The target is a GntR family transcriptional regulator from Xanthomonadaceae.

Target sequence: MLRLQISEASHTPKATQVVNGIKAAVFAGQLKAGDRLPSVRDAADLWKVPKDIVARAYKTLLRENVVQDTDDRGPLPRYIVSETVHIPAQAEREQKMDGLVTAMVAQARKLGFSVEEIESASVRVLAKLIASKRKKKATV

Starting minibinder: SEGEIQARKARLQSTIDSLREQLAWLGSHAKAQDIKDRVQELRDALDELEEENNKPDGDLDYVAEALFTVRVIITLLQIRVANQ

Structure prediction before any mutation:
């Protein structure tokens, strides 16, 4: 039985926490290709989150090909870990990326920058990247 | 190889889709108008990045670099929404 700890105190949306938890379980080998996920209803009860949050998370996992819809009308839950899942590398990449972002924000906070200052700087960086790309496109 | 390029585009598209879901959450939960305005700006940026990712000769390093920056901004907005 897959158990996820979903935090109300986390700044990460609950649907994203569910997505990340399932990806981590696949990465750790706790869930294998072909393993059934709990139904949306059962997962909502088990993880103490609203059904619409679970449904949203499962939709993301379907879109990313982590999960497949078996379209099974029997008594078994219809969603399985994708038979073609490549999750150990992809989940690890996503976890590493999340860690890098978190670490960068934490370092800026340690230097005394506020959340708002880090946000403003990040927005300026994004604007420069887009502007630089548009300039290169215009000269080609 | 073509296979590696298509795989990379698929991963970048998955990131775009995930960030759109996070932006949708921010848009529905944010109280401050400046956050809502920022969410819309980021949606527009993701549209541009998706267009680039779809080009046969798209600059995927640029897409990846810009998506990382969008992730940073979303993280900061999520912190602000959590503290509102």
């Amino acid at each position: 039985m897959l158990r996820l700890q979903i935090s109300e105190a986390s700044h990460t949306p609950k649907a994203t926490q569910v997505v990340n938890g399932i990806k981590a379980a696949v990465f750790a080998g706790q869930l294998k290709a072909g393993d059934r996920l709990p139904s949306v209803r059962d997962a909502a009860d088990l993880w103490k989150v609203p059904k619409d949050i679970v449904a949203r998370a499962y939709k993301t996992l379907l879109r990313e090909n982590v999960v497949q819809d078996t379209d099974d009308r029997g008594p078994l839950p219809r969603y399985i870990v994708s038979e073609t899942v490549h999750i150990p590398a992809q989940a690890e990449r996503e976890q590493k990326m999340d860690g890098l972002v978190t670490a960068m924000v934490a370092q800026a906070r340690k230097l005394g920058f506020s959340v708002e200052e880090i946000e403003s700087a990040s927005v300026r960086v994004l604007a420069k990247l887009i502007a630089s790309k548009r300039k290169k496109k215009a000269t080609v | 190889s073509e296979g590696e390029i298509q795989a990379r585009k698929a991963r970048l598209q998955s990131t775009i889709d995930s960030l759109r879901e996070q932006l949708a959450w921010l848009g529905s939960h944010a109280k401050a108008q400046d956050i809502k305005d920022r969410v819309q700006e980021l949606r527009d940026a993701l549209d541009e990045l998706e267009e680039e990712n779809n080009k046969p000769d798209g600059d995927l390093d640029y897409v990846a670099e810009a998506l990382f920056t969008v992730r940073v901004i979303i993280t900061l907005l999520q912190i602000r929404v959590a503290n509102q």

All structures and outcomes here were computed, and none was measured.

## Variant 1

L42V+E65R+L76F changed three binder residues. Leu42 had grazed the target's Leu126, Glu65 had rested on its Leu129, and Leu76 had nestled among its Val105, Val115, Ile118 and Glu119. The variant ranked far worse than the starting design. No reliable complex was predicted, leaving the cause open.

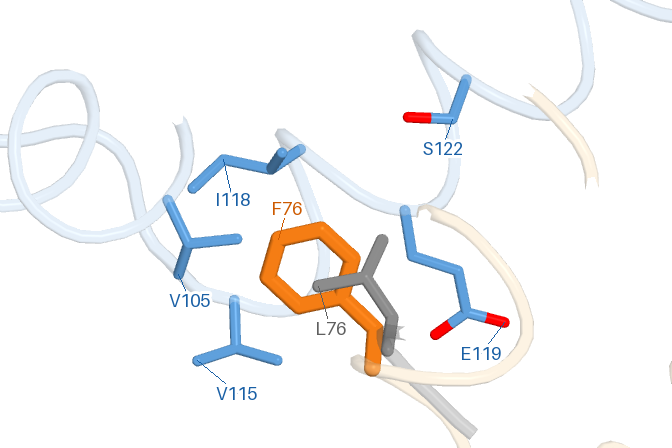
L76F near the target's Val105, Val115, Ile118 and Glu119, with the old side chain gray, the new one orange and target residues blue. Dashes in these pictures mark polar contacts in a single prediction; the text goes by what most predictions agree on, which may be fewer bonds.

## Variant 2

R38K+E48D shortened two charged side chains. Arg38 had formed a salt bridge with the target's Glu119 and leaned on its Val123, while Glu48 had paired with its Arg134. The predicted effect was negative. Lys38 kept its bridge but lost Val123, and Asp48 hardly reached Arg134, suggesting that length mattered as well as charge.

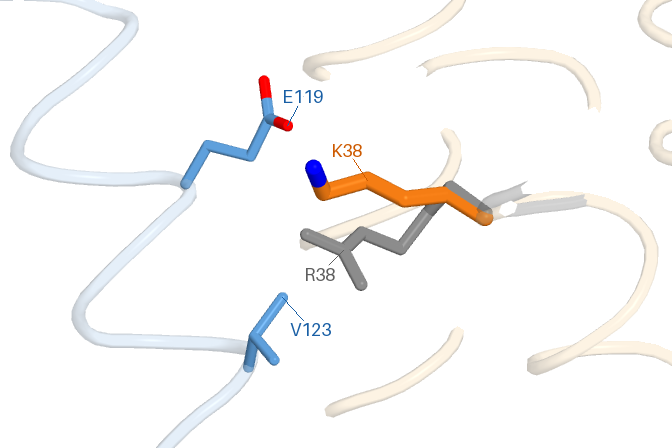
R38K with the target's Glu119 and Val123.

## Variant 3

S14K replaced a first-helix serine that had only brushed the target's Gln90. This variant was predicted to bind more tightly and became the best design so far. Lys14 lay against Gln90, and that fuller contact probably helped.

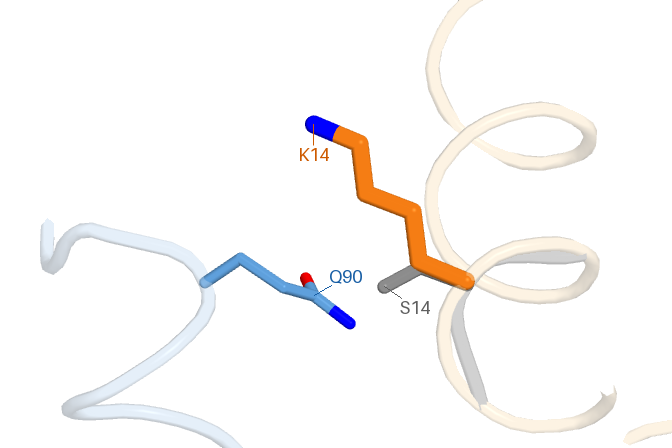
S14K with the target's Gln90.

## Variant 4

In R11K+F68V+V70Y, the outgoing Arg11 had sat against the target's like-charged Arg93, Phe68 against its Met97 and Val101, and Val70 against its Leu126. The variant ranked far below the best design so far. Its placement was too uncertain to read, though shrinking one hydrophobic contact while enlarging another may have spoiled the fit.

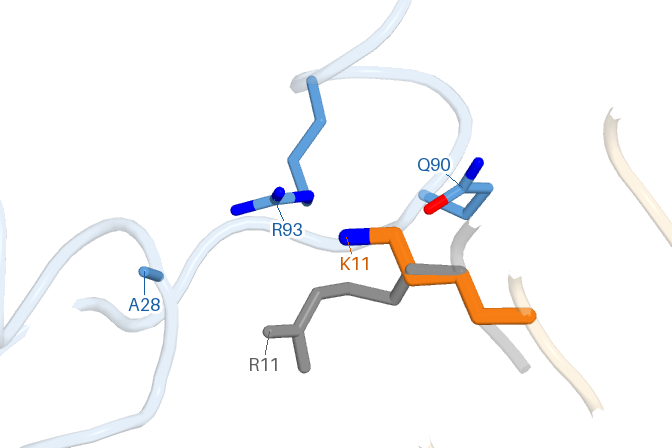
R11K with the target's Ala28, Gln90 and Arg93.

## Variant 5

K14A+A45V+T69V altered each binder helix. Lys14 had touched the target's Gln90, Ala45 had skimmed its Leu126 and Ile130, and Thr69 had met its Ser122, Val125 and Leu126. The modelled interaction got stronger, and all three swaps were carried forward.

Ala14 still touched Gln90, so that contact needed no lysine. Val45 now pressed on Leu126 and Ile130, while Val69 kept the threonine's partners with a methyl in place of a hydroxyl. The binder's Asp59 lost a salt bridge to the target's Lys133. Better coverage of a greasy patch plausibly explained the gain, although no swap was isolated.

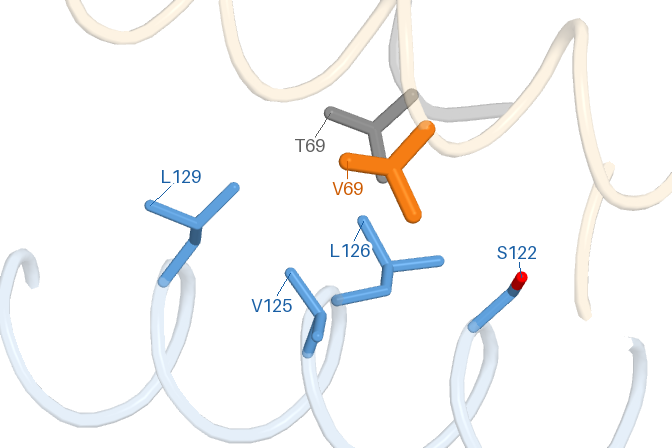
T69V with the target's Ser122, Val125, Leu126 and Leu129.

## Variant 6

E48K+A66E reversed the charge that had paired with the target's Arg134 and replaced an alanine at the edge of its Leu126 and Leu129. The predicted effect was strongly negative, and no dependable pose emerged. Lysine facing arginine, or a carboxylate crowded against leucines, could have been responsible.

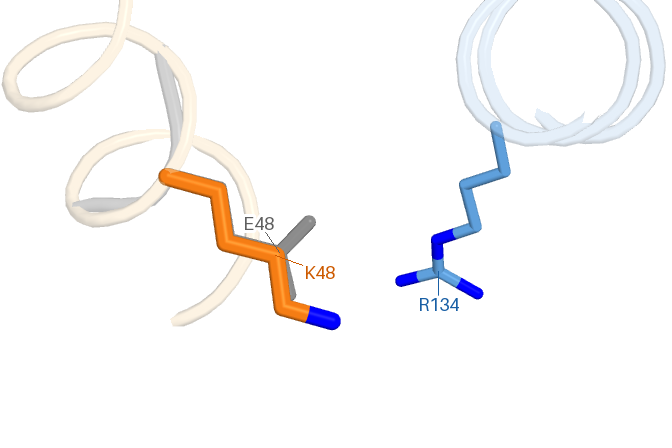
E48K with the target's Arg134.

## Variant 7

V45I+V69I enlarged the valine on the target's Leu126 and Ile130 and the valine on its Ser122, Val125 and Leu126. The ranking was essentially unchanged, and both valines stayed. Ile69 kept the same partners, but Ile45 and the binder's Ile73 both lost Leu126. The extra bulk apparently added nothing.

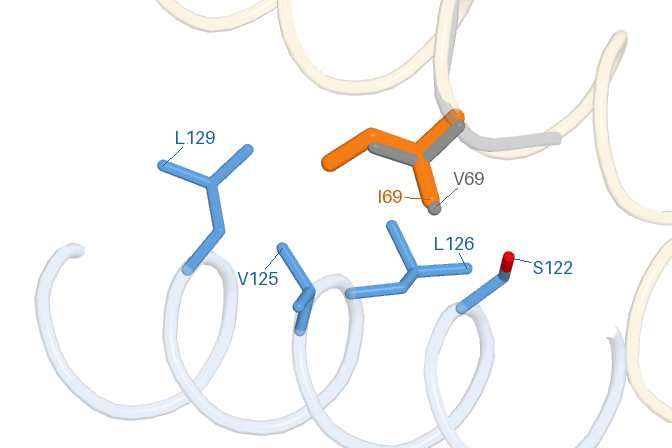
V69I with the target's Ser122, Val125, Leu126 and Leu129.

## Variant 8

V72W put tryptophan where valine had contacted the target's Val101 and Met104. The design was predicted to bind much more weakly. Trp72 reached the target's Met104, Val105 and Ile118 and hydrogen-bonded to its Ser122. However, the binder's Phe68 lost Val101 and its Val69 lost Ser122, so the ring probably wedged the helices apart.

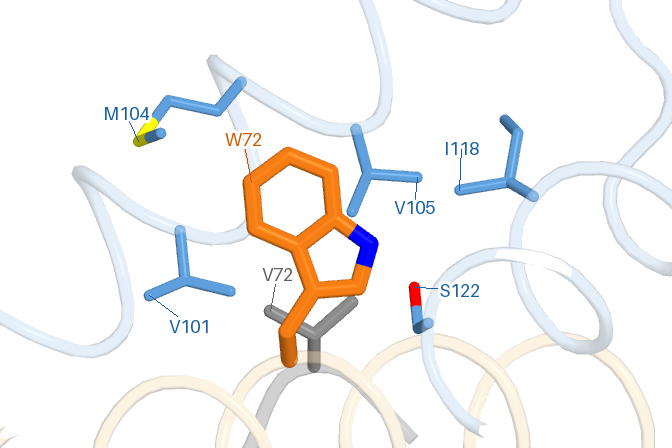
V72W with the target's Val101, Met104, Val105, Ile118 and Ser122.

## Variant 9

L19F+T75Y introduced two aromatic rings. Leu19 had made no consistent contact, and Thr75 had touched only the target's Val101. The variant ranked higher and became the best design so far.

Phe19 settled on the target's Met97, and Tyr75 spread over its Val101, Thr102 and Val105. The target's Glu94 took a hydrogen bond from the binder's Ser18 instead of Thr15 and lost its salt bridge to the binder's Arg71. The rings likely covered exposed nonpolar surface at the rim, though their separate shares were unknown.

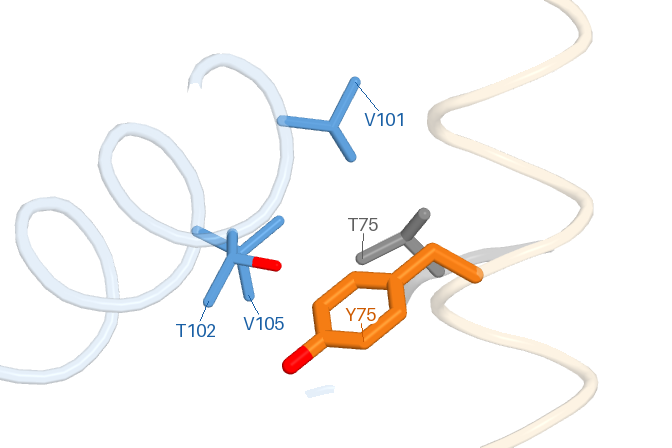
T75Y with the target's Val101, Thr102 and Val105.

## Variant 10

G3A added a methyl where glycine had faintly touched the target's Asn20. The predicted effect was neutral, and the swap was not kept. Ala3 found no lasting partner. The binder's Thr15 and Arg71 regained the target's Glu94 while Ser18 and Phe19 lost their contacts, suggesting two comparable arrangements.

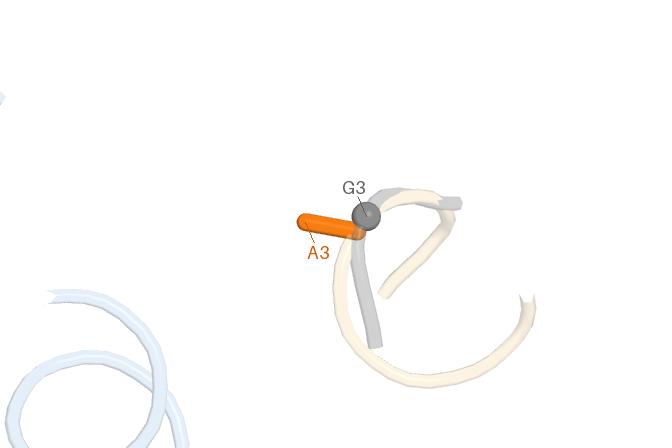
G3A, with no target residue close enough to draw.

## Variant 11

R11Y+V72L removed the arginine beside the target's Arg93 and lengthened the valine on its Val101 and Met104. The variant ranked about level with the best design so far and was set aside. Tyr11 lay on the target's Phe27, Gln90 and Arg93, while Leu72 made only glancing contacts. A gain at one site may have offset a loss at the other.

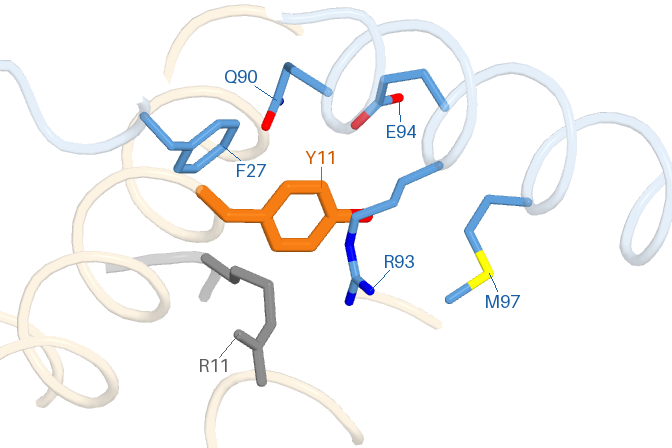
R11Y with the target's Phe27, Gln90 and Arg93.

## Variant 12

G3A+K31R changed the glycine near the target's Asn20 and a loop lysine with no regular partner. The modelled interaction stayed about the same, and neither swap was retained. Neither new residue held on to the target, which probably explained the lack of effect.

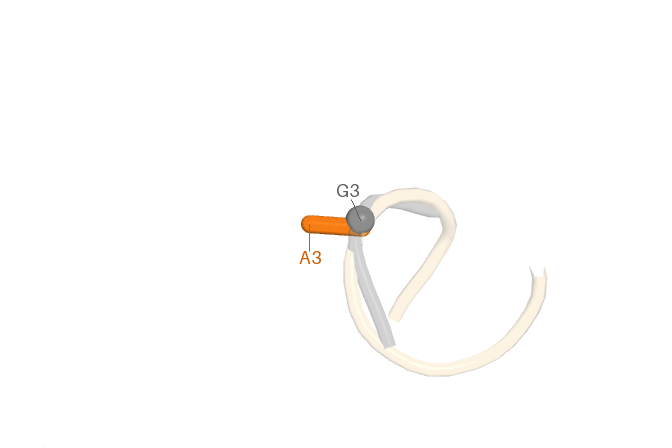
G3A, with no target residue within drawing range.

## Variant 13

E65L+I79M replaced Glu65, by then just brushing the target's Leu129, and Ile79, which had rested on its Val115. The variant ranked lower. Leu65 came no closer, Met79 only skimmed the target's Arg109 and Val115, and the binder's Arg80 also lost Val115. Flexible methionine may have supported this end of the helix less well than branched isoleucine.

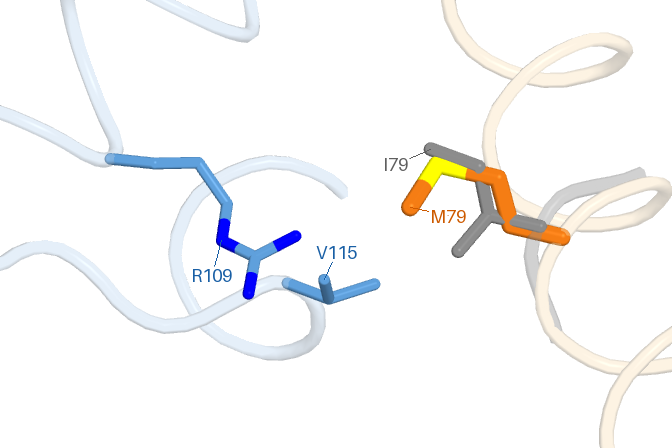
I79M with the target's Arg109 and Val115.

## Variant 14

V45Q+E48W+R71H touched three interface positions. Val45 had covered the target's Leu126 and Ile130, Glu48 had paired with its Arg134, and Arg71 had lain across its Met97 and Val101 while bridging to its Asp98. The predicted effect was heavily negative, with no trustworthy complex. Giving up two salt bridges and making a hydrophobic contact polar were all plausible causes.

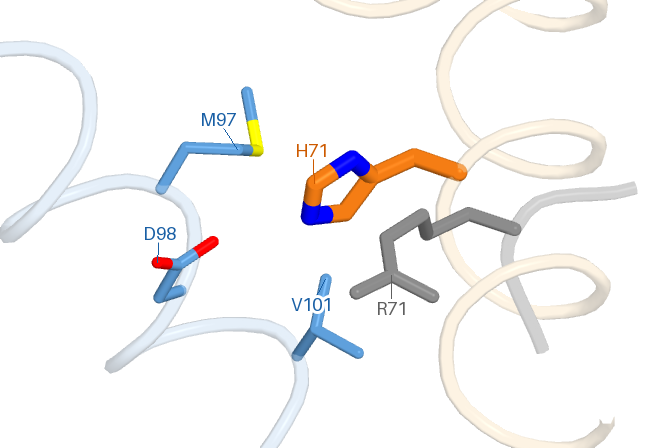
R71H with the target's Met97, Asp98 and Val101.

## Variant 15

E4A trimmed a glutamate that had no stable target contact. The modelled interaction got weaker. Ala4 grazed the target's Gly29, and the binder's Arg11 gained a hydrogen bond to the backbone of the target's Ala28. These contacts did not explain the decline.

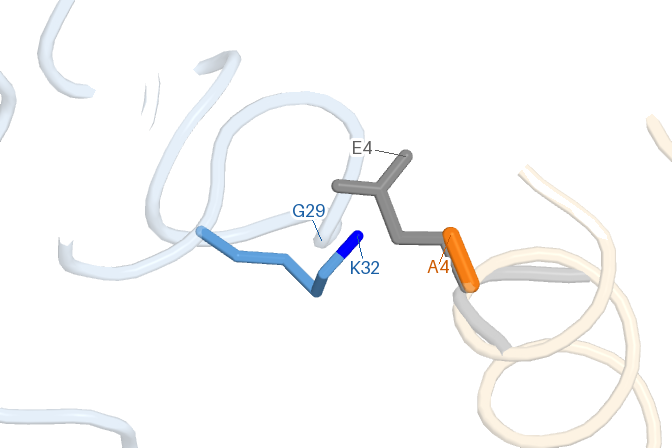
E4A with the target's Gly29 and Lys32.

## Variant 16

E48L+E52Y+L76F replaced the glutamates paired with the target's Arg134 and Lys133, along with the leucine among its Val105, Val115, Ile118 and Glu119. This combination ranked worse. Leu48 touched the target's Ile130 and Tyr52 its Lys133, but both salt bridges were gone. Phe76 kept the leucine's partners, while the binder's Arg38 lost its bridge to Glu119. The added packing apparently could not repay the lost charge pairs.

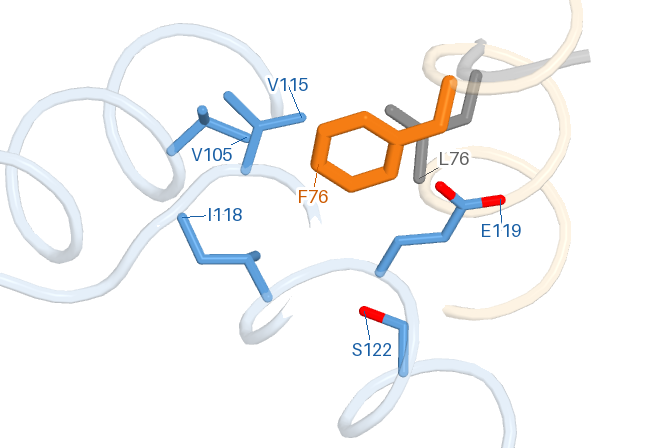
L76F with the target's Val105, Val115, Ile118 and Glu119.

## Variant 17

In A14H+D59S+R80F, Ala14 had touched the target's Gln90, Asp59 had been marginally near its Lys133, and Arg80 had rested on its Val115 while pairing with its Glu119. The variant ranked much lower and could not be placed reliably. Removing the Arg80 salt bridge was one possible cause.

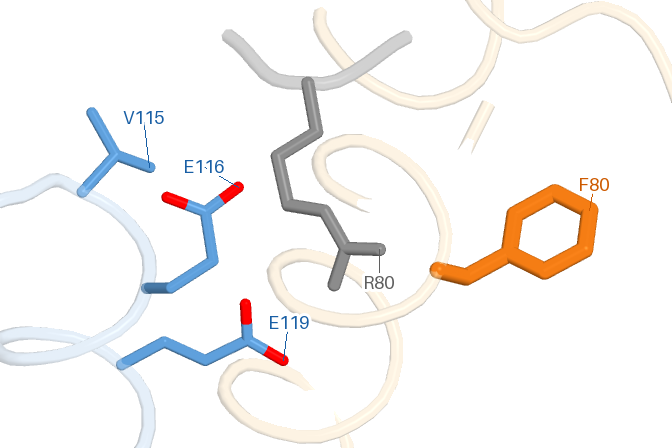
R80F with the target's Val115, Glu116 and Glu119.

## Variant 18

T15W+L76F enlarged a threonine hydrogen-bonded to the target's Gln90 and the leucine among its Val105, Val115, Ile118 and Glu119. Predicted binding was far weaker. Trp15 lay on the target's Arg93, Glu94 and Met97, but the binder's Ala14 and Phe19 lost their contacts, perhaps through crowding. As in variant 16, Phe76 came with loss of the bridge from the binder's Arg38 to Glu119, hinting that the ring disturbed that corner.

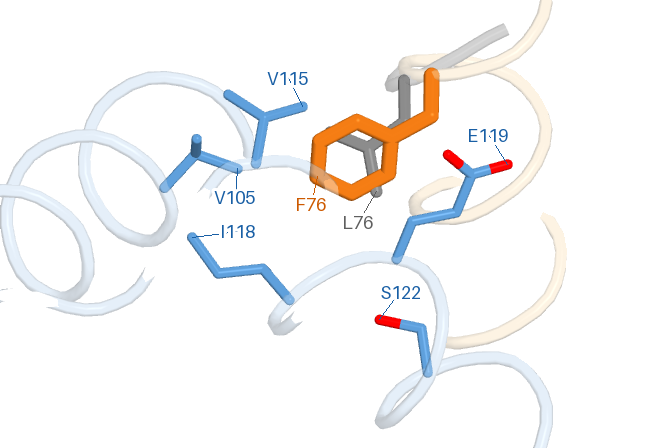
L76F with the target's Val105, Val115, Ile118, Glu119 and Ser122.

## Variant 19

R38P+E52M+F68V replaced the arginine on the target's Glu119 and Val123, the glutamate paired with its Lys133, and the phenylalanine on its Met97 and Val101. The modelled interaction got much weaker. Pro38 and Val68 had no consistent partners, and Met52 touched Lys133 without a complementary charge. The lost contacts probably added up, and proline may also have strained the second helix.

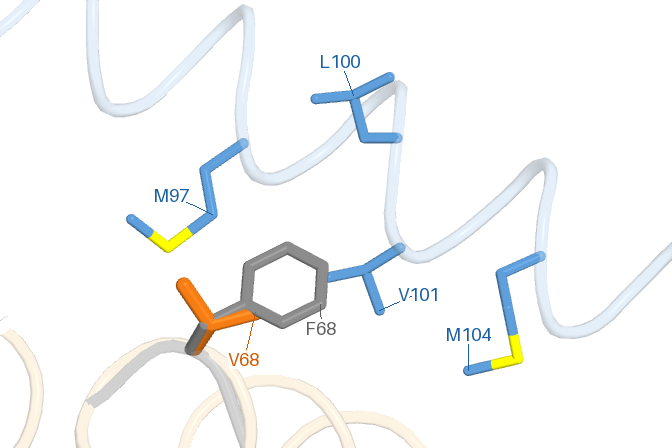
F68V with the target's Met97, Leu100, Val101 and Met104.

## The resulting design

Variant 9 was the best overall, carrying S14A+L19F+A45V+T69V+T75Y relative to the start. It ranked far better than the starting design, and its interface was predicted with confidence.

Final sequence: SEGEIQARKARLQATIDSFREQLAWLGSHAKAQDIKDRVQELRDVLDELEEENNKPDGDLDYVAEALFVVRVIIYLLQIRVANQ

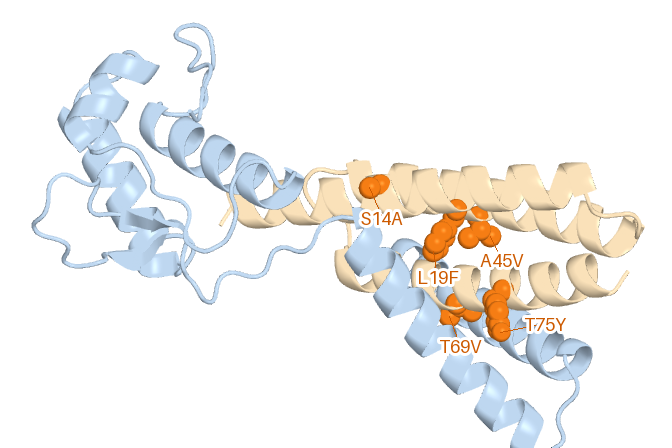
The whole final complex, with the target pale blue, the binder pale orange and side chains that differ from the start as orange spheres.

## What the predictions favored

The predictions favored a closely fitted hydrophobic face on the binder's third helix. Phe68, Val69, Val70, Val72, Ile73, Leu76 and Ile79, joined by Val45 from the second helix, covered the target's Met97, Val101, Met104, Val105, Val115, Ile118 and Ser122 to Ile130. Compact aliphatic side chains suited binder positions 45, 69 and 72. Added rings were favored at the rim, at positions 19 and 75 together, and a small residue sufficed at 14.

Around that core, the predictions favored long, complementary charges: the binder's Arg38 and Arg80 for the target's Glu119, Arg71 for its Asp98, Glu48 for its Arg134 and Glu52 for its Lys133. Every variant that altered one of these ranked lower, although always alongside other swaps.

The clearest swap to avoid was tryptophan at binder position 72, and E4A was also unfavorable alone. Phenylalanine at 76 and valine at 68 appeared only in lower-ranked combinations, so the evidence against them was less direct.